The target was ribosome-binding factor A from Rhodovulum, in a sequence that may represent one domain of the protein.

Target sequence: MENIAKAIEEVVRDRFADVRIVRVDVEEGQDHDGDQVFFVRVVFDSEIKDLDAAKLSGITRHLRSRLFDLGDERFPYTRFISQADFEGEAA

Starting binder, an 84-residue minibinder and the first reference: SPEVVREVRRQIRSLKEQAEDLGFDEFFHRAQNLEKFIEKNRKPLDEASGSGDLAERFLLLLEALAAEYFPAAARNPDFRRRNQ

This is the structural model for those sequences.
């Protein structure tokens, strides 16, 4: 798990190198169909308009490819939240 | 191949959820409709996807569509404030 979470974070930070990524949280779980999956939450310190749309739409493909290289076939559902929104929830 | 169609469905669901989180309503509705289309046409799609070629085509089309709608939403902050 630690190797996999680190690999996921590395892919995210590499794909969004022009964005300040505050943290990447990875959890194991099941989706509504019962498949074993990852839930990935990316907290970024920028406005949504500063995110590259092609990188947003393609991130799960890149994560999937890295996970396959590690022998893991679980799908990485990836969600993005701004730091401002994340801190508002914590307050 | 049922595996290929399942992979495409997962990707559509993921993009749909990203669109919902980020307020990209138009892409969300298109993704939702595509999700329904695939489920309704499951058997012909399984047959047509005997290799990974159909999945790759659908995934690339989904990424291109998302890229078209994500920048428009990102450039228009009022898109996020519609329920003031």
């Amino acid at each position: 798990m630690e190797n996999i979470a680190k690999a996921i974070e590395e892919v995210v930070r590499d794909r969004f190198a022009d964005v300040r990524i505050v943290r990447v949280d990875v959890e194991e779980g099941q989706d509504h169909d019962g498949d074993q999956v990852f839930f990935v939450r990316v907290v970024f310190d920028s406005e949504i308009k500063d995110l590259d749309a092609a990188k947003l739409s393609g991130i799960t493909r890149h994560l999937r490819s890295r996970l396959f290289d590690l022998g893991d076939e679980r799908f990485p559902y990836t969600r993005f939240i701004s730091q401002a929104d994340f801190e508002g929830e914590a307050a | 191949s049922p595996e290929v169609v399942r992979e495409v469905r997962r990707q559509i669901r993921s993009l749909k959820e990203q669109a919902e989180d980020l307020g990209f309503d138009e892409f969300f509705h298109r993704a939702q409709n595509l999700e329904k289309f695939i489920e309704k046409n499951r058997k012909p799609l399984d047959e047509a996807s005997g290799s990974g070629d159909l999945a790759e085509r659908f995934l690339l089309l989904l990424e291109a569509l998302a890229a078209e709608y994500f920048p428009a939403a990102a450039r228009n902050p009022d898109f996020r404030r519609r329920n003031q």

Every structure, contact and ranking described here was computed by a model; none was measured in an experiment.

The first variant combined three substitutions in the binder, S14N, E68K and A74I, and was predicted to bind about as well as the reference, which therefore stayed as it was. Ser14, in helix 1, had lain against the target's Phe75 and Tyr77. Asn14 kept both contacts, and its side chain added a hydrogen bond to the backbone of the target's Thr78. Positions 68 and 74, in helix 3, had no steady target contact before or after the change. Elsewhere, binder Arg13 lost a salt bridge with Asp31 and a hydrogen bond to Tyr77, which may have offset what Asn14 gained.

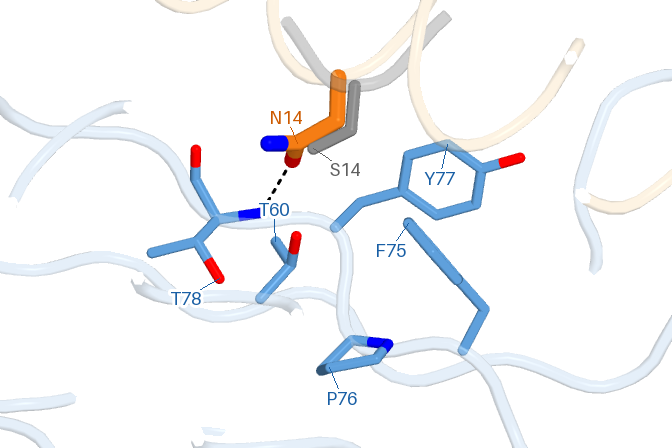
Close-up of S14N with target residues Thr60, Phe75, Pro76, Tyr77 and Thr78; the old side chain is gray, the new one orange and the target's residues blue. Dashes in these pictures mark polar contacts in a single prediction; the text follows the consensus of the predictions, so the two can differ.

S14N and A74I were then tried together without E68K. This variant came out ahead in the prediction and became the new reference, carrying both substitutions forward. Asn14 again lay against Phe75 and Tyr77 and bonded to the backbone of Thr78. Ile74 now packed against the target's Ile48 and Lys49, where Ala74 had reached nothing. The likely reason is a polar side chain meeting a free backbone group and a larger hydrophobic one covering more surface, though the pair was not separated. Since only E68K distinguished this variant from the previous one, that lysine appeared to carry a cost, but it touched no target residue and the contacts do not show why.

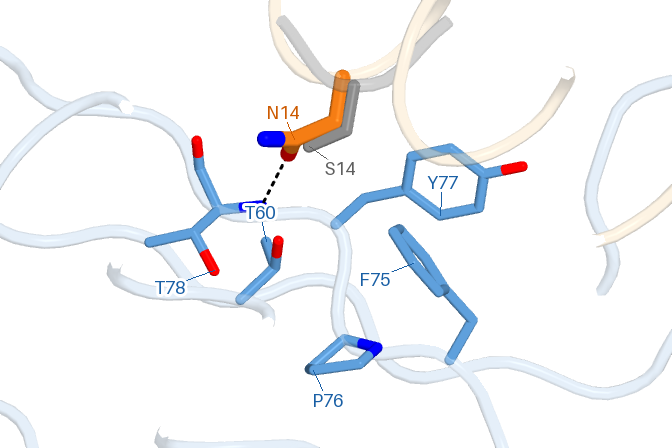
Close-up of S14N with target residues Thr60, Phe75, Pro76, Tyr77 and Thr78.

Next came E7S with D21P, both in helix 1, and the variant was a poorer predicted binder than the reference, which was kept. In the reference, Glu7 formed a salt bridge with the target's Arg64, and Asp21 formed one with Arg79. Neither serine nor proline carries a charge, so neither could replace those pairings. The model did not place the altered complex with confidence, so its new contacts could not be read. Loss of the two acidic groups is a reasonable inference for the decline, with proline's poor fit within a helix a possible addition; the shares of the two substitutions remain unknown.

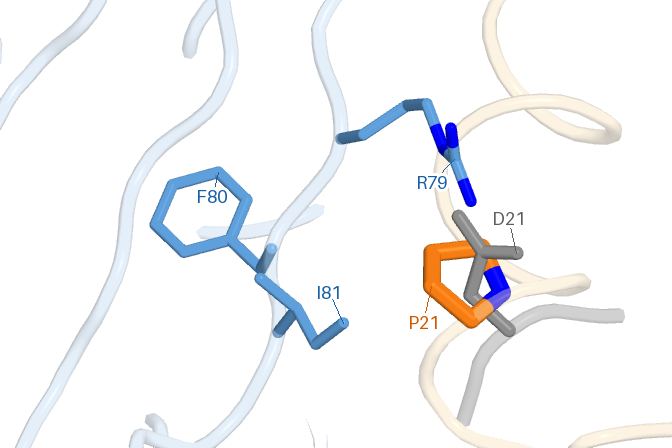
Close-up of D21P with target residues Arg79, Phe80 and Ile81.

R6K, tested by itself, gave a variant level with the reference in the prediction, and Arg6 was retained. This helix 1 residue had made only slight contact with the target's Asp35, whereas Lys6 formed a salt bridge with it. The extra pairing brought no predicted gain. Arginine and lysine are both long and positively charged, so either would be expected to suit an acidic neighbour.

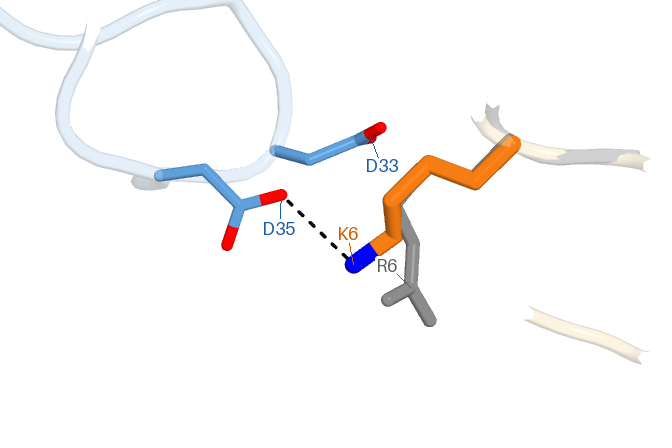
Close-up of R6K with target residues Asp33 and Asp35.

The combination N14S/E17G/A67P ranked lower than the reference in the prediction and was not adopted. Returning position 14 to serine kept the contacts with Phe75 and Tyr77 but gave up the hydrogen bond to the backbone of Thr78. Glu17, also in helix 1, had only grazed Tyr77, and Gly17 reached nothing. In helix 3, Ala67 had rested against the target's Ala53 and Ala54, and Pro67 lost both. Binder Gln11 also lost its hydrogen bonds to Thr60 and to the backbone of Ser57. Glycine and proline both tend to disfavour helices, which may have contributed, but the three changes cannot be ranked against one another.

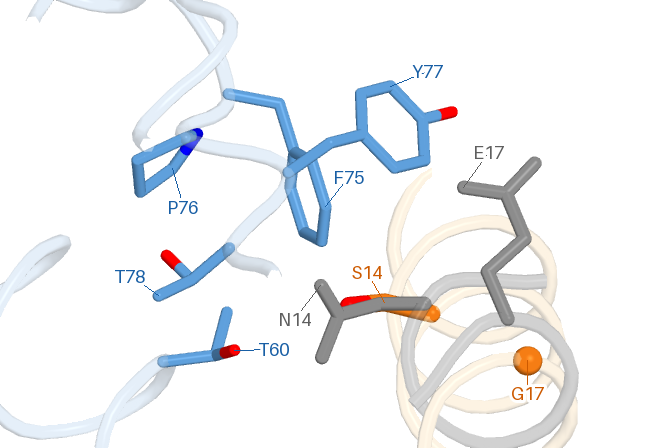
Close-up of N14S and E17G with target residues Thr60, Phe75, Pro76, Tyr77 and Thr78.

R10Q was introduced together with P71G and R81Q. The resulting variant was a far better predicted binder, and all three substitutions passed into the new reference. Arg10, in helix 1, had formed a salt bridge with the target's Asp35 but also sat near the positively charged Arg64. Gln10 gave up that salt bridge, made a hydrogen bond to Asp31 and still packed against Phe75 and Tyr77. In helix 3, Pro71 had lain against Ala53, which Gly71 only grazed; position 81, in helix 4, was away from the target throughout. Relief of the repulsion between Arg10 and Arg64 is a plausible reason for the large gain, but it was not isolated from the other two changes.

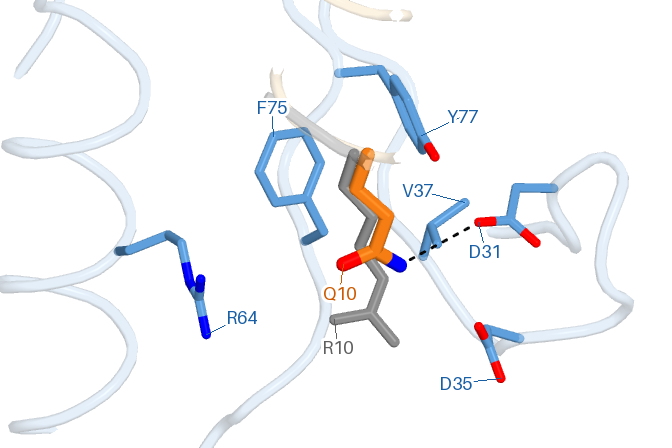
Close-up of R10Q with target residues Asp31, Asp35, Val37, Arg64, Phe75 and Tyr77.

Three helix 1 substitutions, R13Q, L15V and E17R, made up the next variant, which fell far behind the reference in the prediction and was set aside. Arg13 had formed salt bridges with the target's Asp31 and Asp33, a hydrogen bond to Tyr77, and packing contacts with His32 and Tyr77. Gln13 kept only a faint contact with Tyr77. Leu15 had packed against Ser57, which the shorter Val15 did not reach. Arg17 lay against the target's Arg79, placing two positive charges together. The loss of positive charge beside the aspartates and its addition beside an arginine both fit the large drop, although the variant does not apportion it.

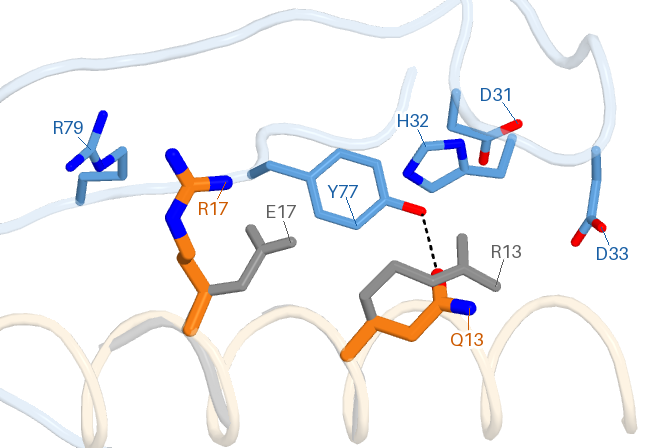
Close-up of R13Q and E17R with target residues Asp31, His32, Asp33, Tyr77 and Arg79.

With E7D and N14Y in place, the variant was predicted to bind less well than the reference, which remained unchanged. Glu7 had touched Arg64 only lightly at this stage, and Asp7 formed a salt bridge with it. Tyr14 packed against Ile59, Thr60, Phe75 and Thr78 and bonded to the backbone of Leu56, but lost Asn14's bond to the backbone of Thr78 and its contact with Tyr77. Nearby, binder Gln18 lost its own bond to the backbone of Leu56 and its packing against Phe80, while Leu22 lost Phe44. The bulk of tyrosine may have disturbed these neighbours, so that new contacts did not add up to a better prediction.

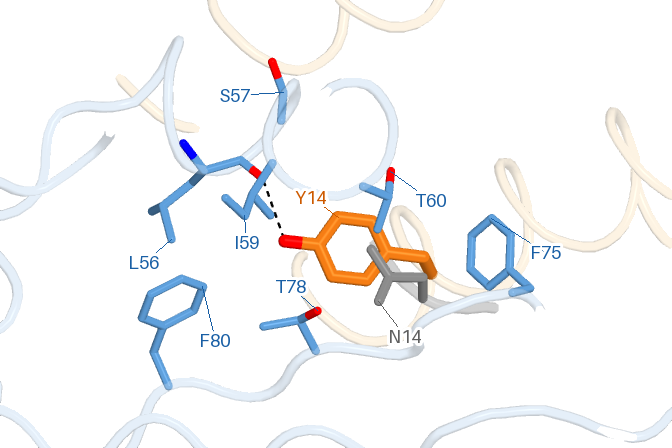
Close-up of N14Y with target residues Leu56, Ser57, Ile59, Thr60, Phe75, Thr78 and Phe80.

V4P, a single substitution in the loop ahead of helix 1, produced a variant that ranked higher than the reference in the prediction, and Pro4 was carried forward. Neither valine nor proline at this position had a steady target contact. Elsewhere, Glu7 and Gln11 now packed against Phe75, and Gln11 also against Thr60, while Gln18 lost its bond to the backbone of Leu56, Leu22 lost Leu51 and Leu60 lost Arg61. This mixed exchange does not clearly explain the gain. Proline is rigid and may have steadied the approach to helix 1, but that is only an inference.

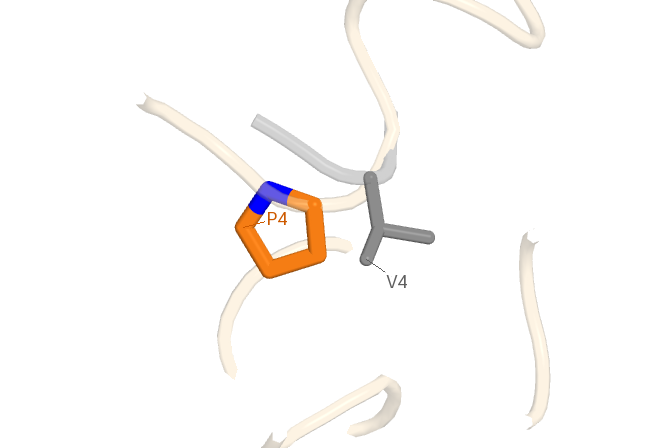
Close-up of V4P, with no target residue close enough to be drawn.

R6K returned alongside A67E, and the variant was predicted to be about equal to the reference, so neither substitution was kept. Arg6 now had a salt bridge with Asp35 and packed against it, and Lys6 reproduced both contacts. In helix 3, Ala67 had rested against the target's Ala54; Glu67 touched Ala53 as well. The added contact gave no predicted advantage, perhaps because a charged side chain gains little from small, nonpolar alanines.

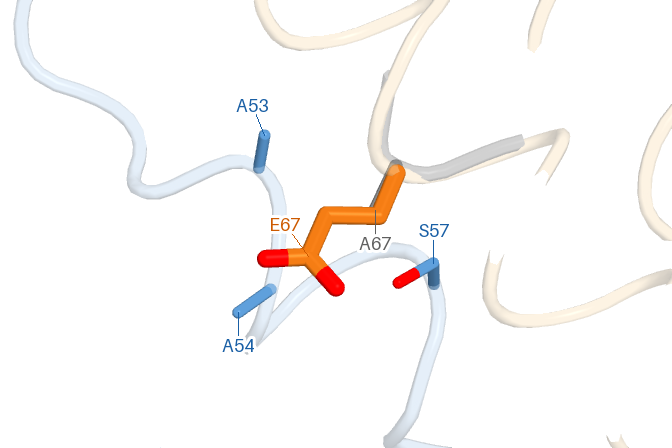
Close-up of A67E with target residues Ala53, Ala54 and Ser57.

The pairing of S1G, at the start of the chain, with L59M, in helix 3, was a far poorer predicted binder, and the reference stood. Neither original residue touched the target, and neither replacement did. The model nevertheless placed the binder in a different pose. The direct contacts therefore offer no reason for the large drop, nor do they show which substitution was responsible.

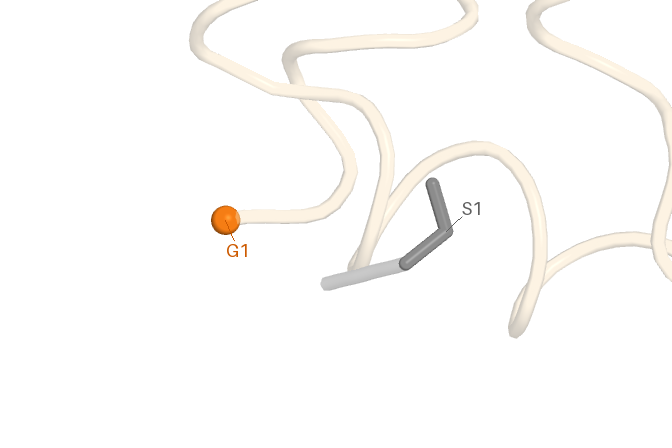
Close-up of S1G, with the old binder laid onto the new pose and no target residue close enough to be drawn.

Q10V/N14L changed two polar helix 1 residues to hydrophobic ones, and the variant ranked far lower in the prediction; both original residues were retained. Val10 kept the packing against Phe75 and Tyr77 but lost Gln10's hydrogen bond to Asp31. Leu14 packed against Phe75, Tyr77 and Thr78 but lost Asn14's hydrogen bonds to Thr60 and to the backbone of Thr78. Binder Arg6 gained a salt bridge with Asp31, while Arg13 lost its pairing with Asp33. The likely reason is that hydrophobic side chains could preserve the packing here but not the polar bonds, although the two positions were changed together.

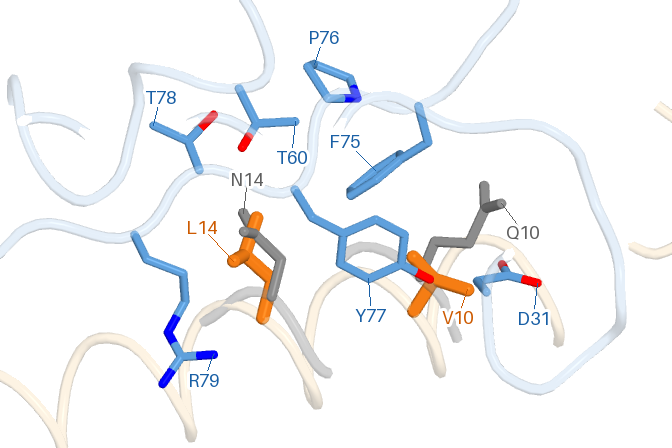
Close-up of Q10V and N14L with target residues Asp31, Thr60, Phe75, Pro76, Tyr77, Thr78 and Arg79.

In the variant with R6K and L62I, predicted binding was essentially unchanged, and the reference was kept. Lys6 preserved both the salt bridge and the packing with Asp35. Position 62, in helix 3, met no target residue as either leucine or isoleucine. Two small hydrophobic contacts disappeared elsewhere, between binder Phe24 and Leu56 and between binder Phe79 and Ile48, without a visible effect on the ranking.

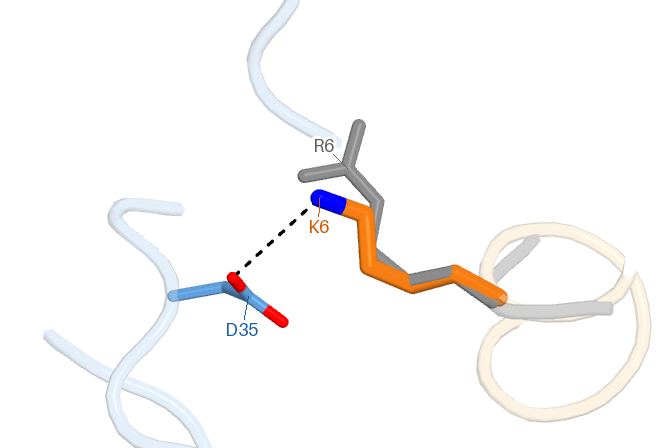
Close-up of R6K with target residue Asp35.

R6K was then examined alone in this background, and the variant matched the reference in the prediction, leaving Arg6 in place. The salt bridge and packing with Asp35 were the same for both residues, and binder Ile74 additionally met Ala53. The retained positive charge is the simplest explanation for the unchanged ranking.

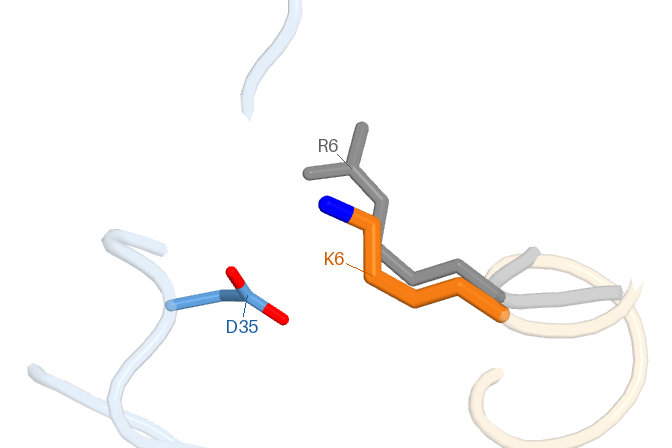
Close-up of R6K with target residue Asp35.

L45F in helix 2 was joined with A67E in helix 3, giving a variant neither ahead nor behind in the prediction; the reference did not change. Position 45 had no steady target contact with either side chain. Glu67 again touched both Ala53 and Ala54, compared with Ala54 alone for Ala67. Ile74 gained Ala53, whereas Phe24 and Phe79 each lost a hydrophobic contact, an exchange consistent with little net change.

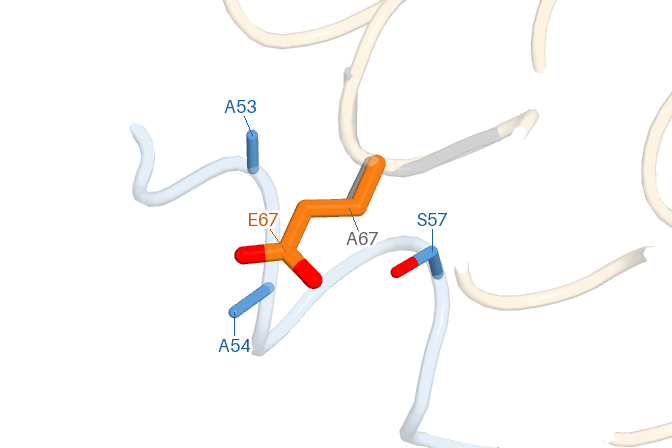
Close-up of A67E with target residues Ala53, Ala54 and Ser57.

A triple variant, R6K/E17G/D53E, also ranked about level with the reference in the prediction, and none of its substitutions was adopted. Lys6 kept its contacts with Asp35. Glu17 had no steady contact in this reference, and Gly17 only brushed Arg79; position 53, in helix 3, remained clear of the target. Gln18 gained a hydrogen bond to the backbone of Leu56, while Asn14 lost its bond to Thr60 and Gln11 its packing there. Removing a side chain that did little at the interface would be expected to cost little.

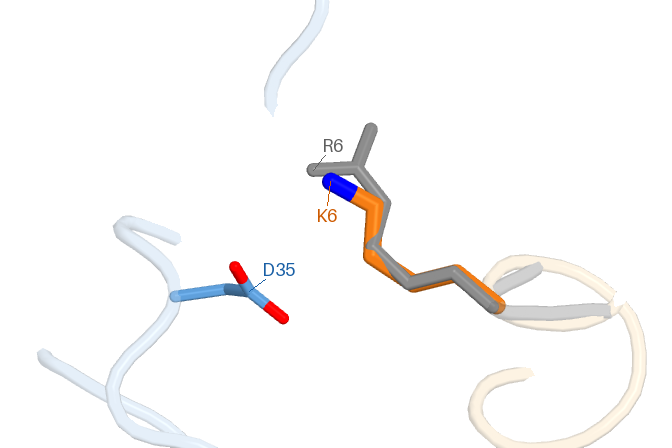
Close-up of R6K with target residue Asp35.

For R80K, in helix 4, the prediction again put the variant on a par with the reference, and Arg80 was retained. Arg80 had packed against the target's Lys49 despite their matching positive charges. Lys80 had no steady contact with the target. The lost packing and the eased repulsion may have balanced, which would fit the unchanged ranking.

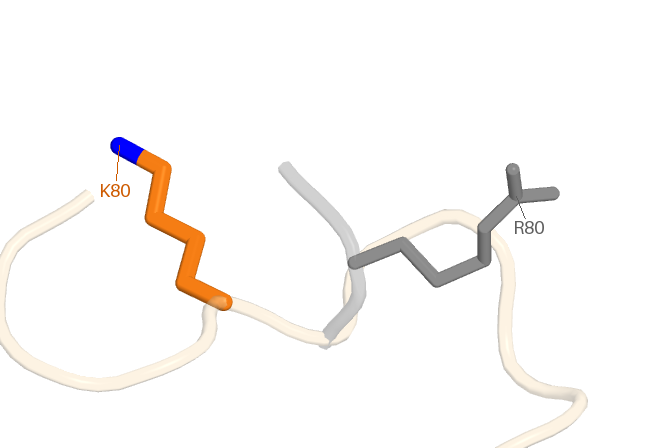
Close-up of R80K, with the old binder laid onto the new pose and no target residue close enough to be drawn.

E17S alone likewise left predicted binding about the same, and Glu17 stayed in the reference. Neither the acidic side chain nor the small polar one made a steady target contact. That absence is enough to account for the similar ranking.

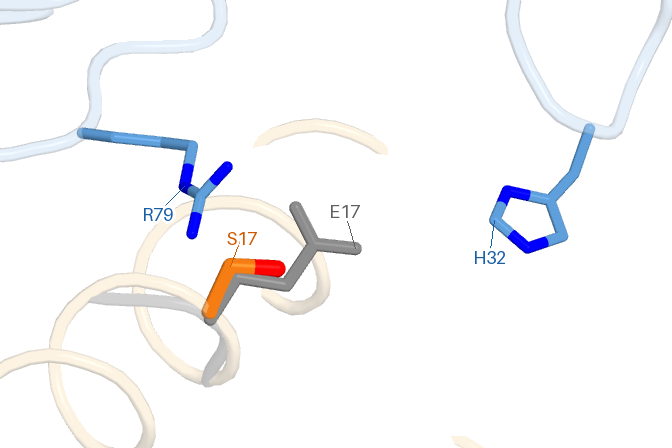
Close-up of E17S with target residues His32 and Arg79.

R9K and E63W were combined in a variant that was predicted to bind far less well, and the reference was retained. In helix 1, Lys9 kept Arg9's salt bridge with Asp33. In helix 3, Glu63 had formed a salt bridge with Arg61, packed against Ser57 and Gly58, and made a hydrogen bond to Ser57 through its own backbone. Trp63 kept only packing against Arg61. Replacing an acidic residue with a bulky, uncharged one is the likelier source of the drop, though R9K was not tested separately.

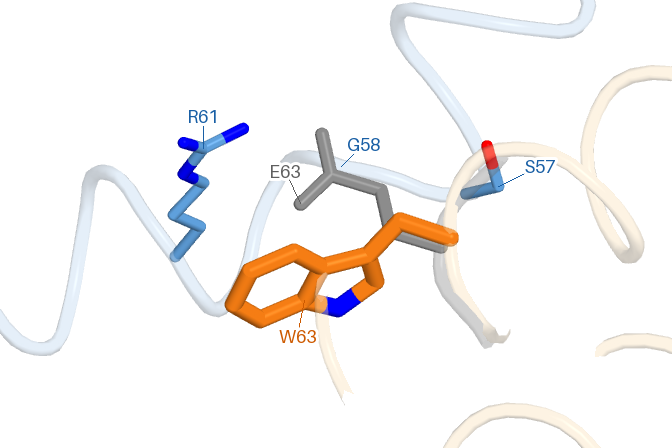
Close-up of E63W with target residues Ser57, Gly58 and Arg61.

The best design overall was therefore the reference established by V4P. It carried V4P, R10Q, S14N, P71G, A74I and R81Q relative to the starting binder, and was predicted to be a far better binder than that starting point.

Best design: SPEPVREVRQQIRNLKEQAEDLGFDEFFHRAQNLEKFIEKNRKPLDEASGSGDLAERFLLLLEALAAEYFGAAIRNPDFRQRNQ

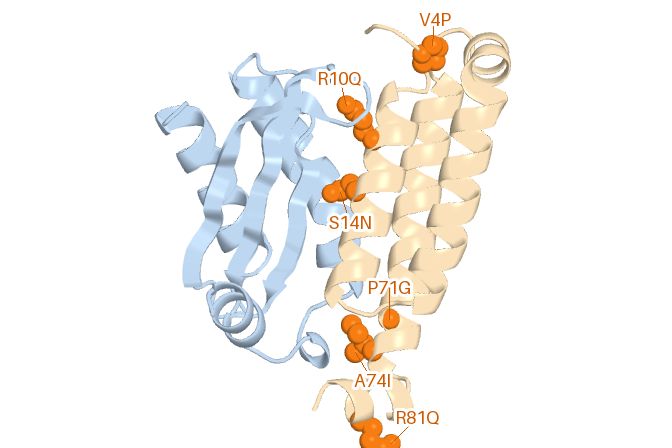
The whole final complex, with the target pale blue, the binder pale orange, and the side chains that differ from the start shown as orange spheres.

Taken together, the predictions favored a binder whose helix 1 carried most of the interface and matched the target's charges. Near Asp31, Asp33 and Asp35, positions 6, 9 and 13 suited positively charged side chains. Lysine served as well as arginine at position 6, while the loss of charge at position 13 accompanied a large decline in a combined variant. Near Arg64, Arg79 and Arg61, acidic residues at positions 7, 21 and 63 made the matching salt bridges; the variants that removed them ranked lower, always with other changes present.

Positions 10 and 14 appeared to need side chains that could both pack against Phe75 and Tyr77 and form hydrogen bonds. Glutamine and asparagine did so in the best design, whereas valine and leucine together kept the packing but ranked far lower, and tyrosine at position 14 brought no predicted benefit. Hydrophobic residues at positions 22, 24, 70, 74 and 79 covered nonpolar target surface that included Ile48, Ala53 and Leu56.

Other positions were more forgiving. Position 17 accepted serine, and glycine in one combination, but arginine there approached Arg79 in a variant that fell far behind. Position 67 accepted glutamate, while proline appeared only in a poorer combination. The predictions therefore advised against placing positive charge beside the target's arginines, giving up acidic partners, or exchanging bonding polar groups for purely hydrophobic ones. They also showed that residues away from the interface could matter: V4P helped without touching the target, and S1G with L59M shifted the whole pose, for reasons the contacts did not reveal.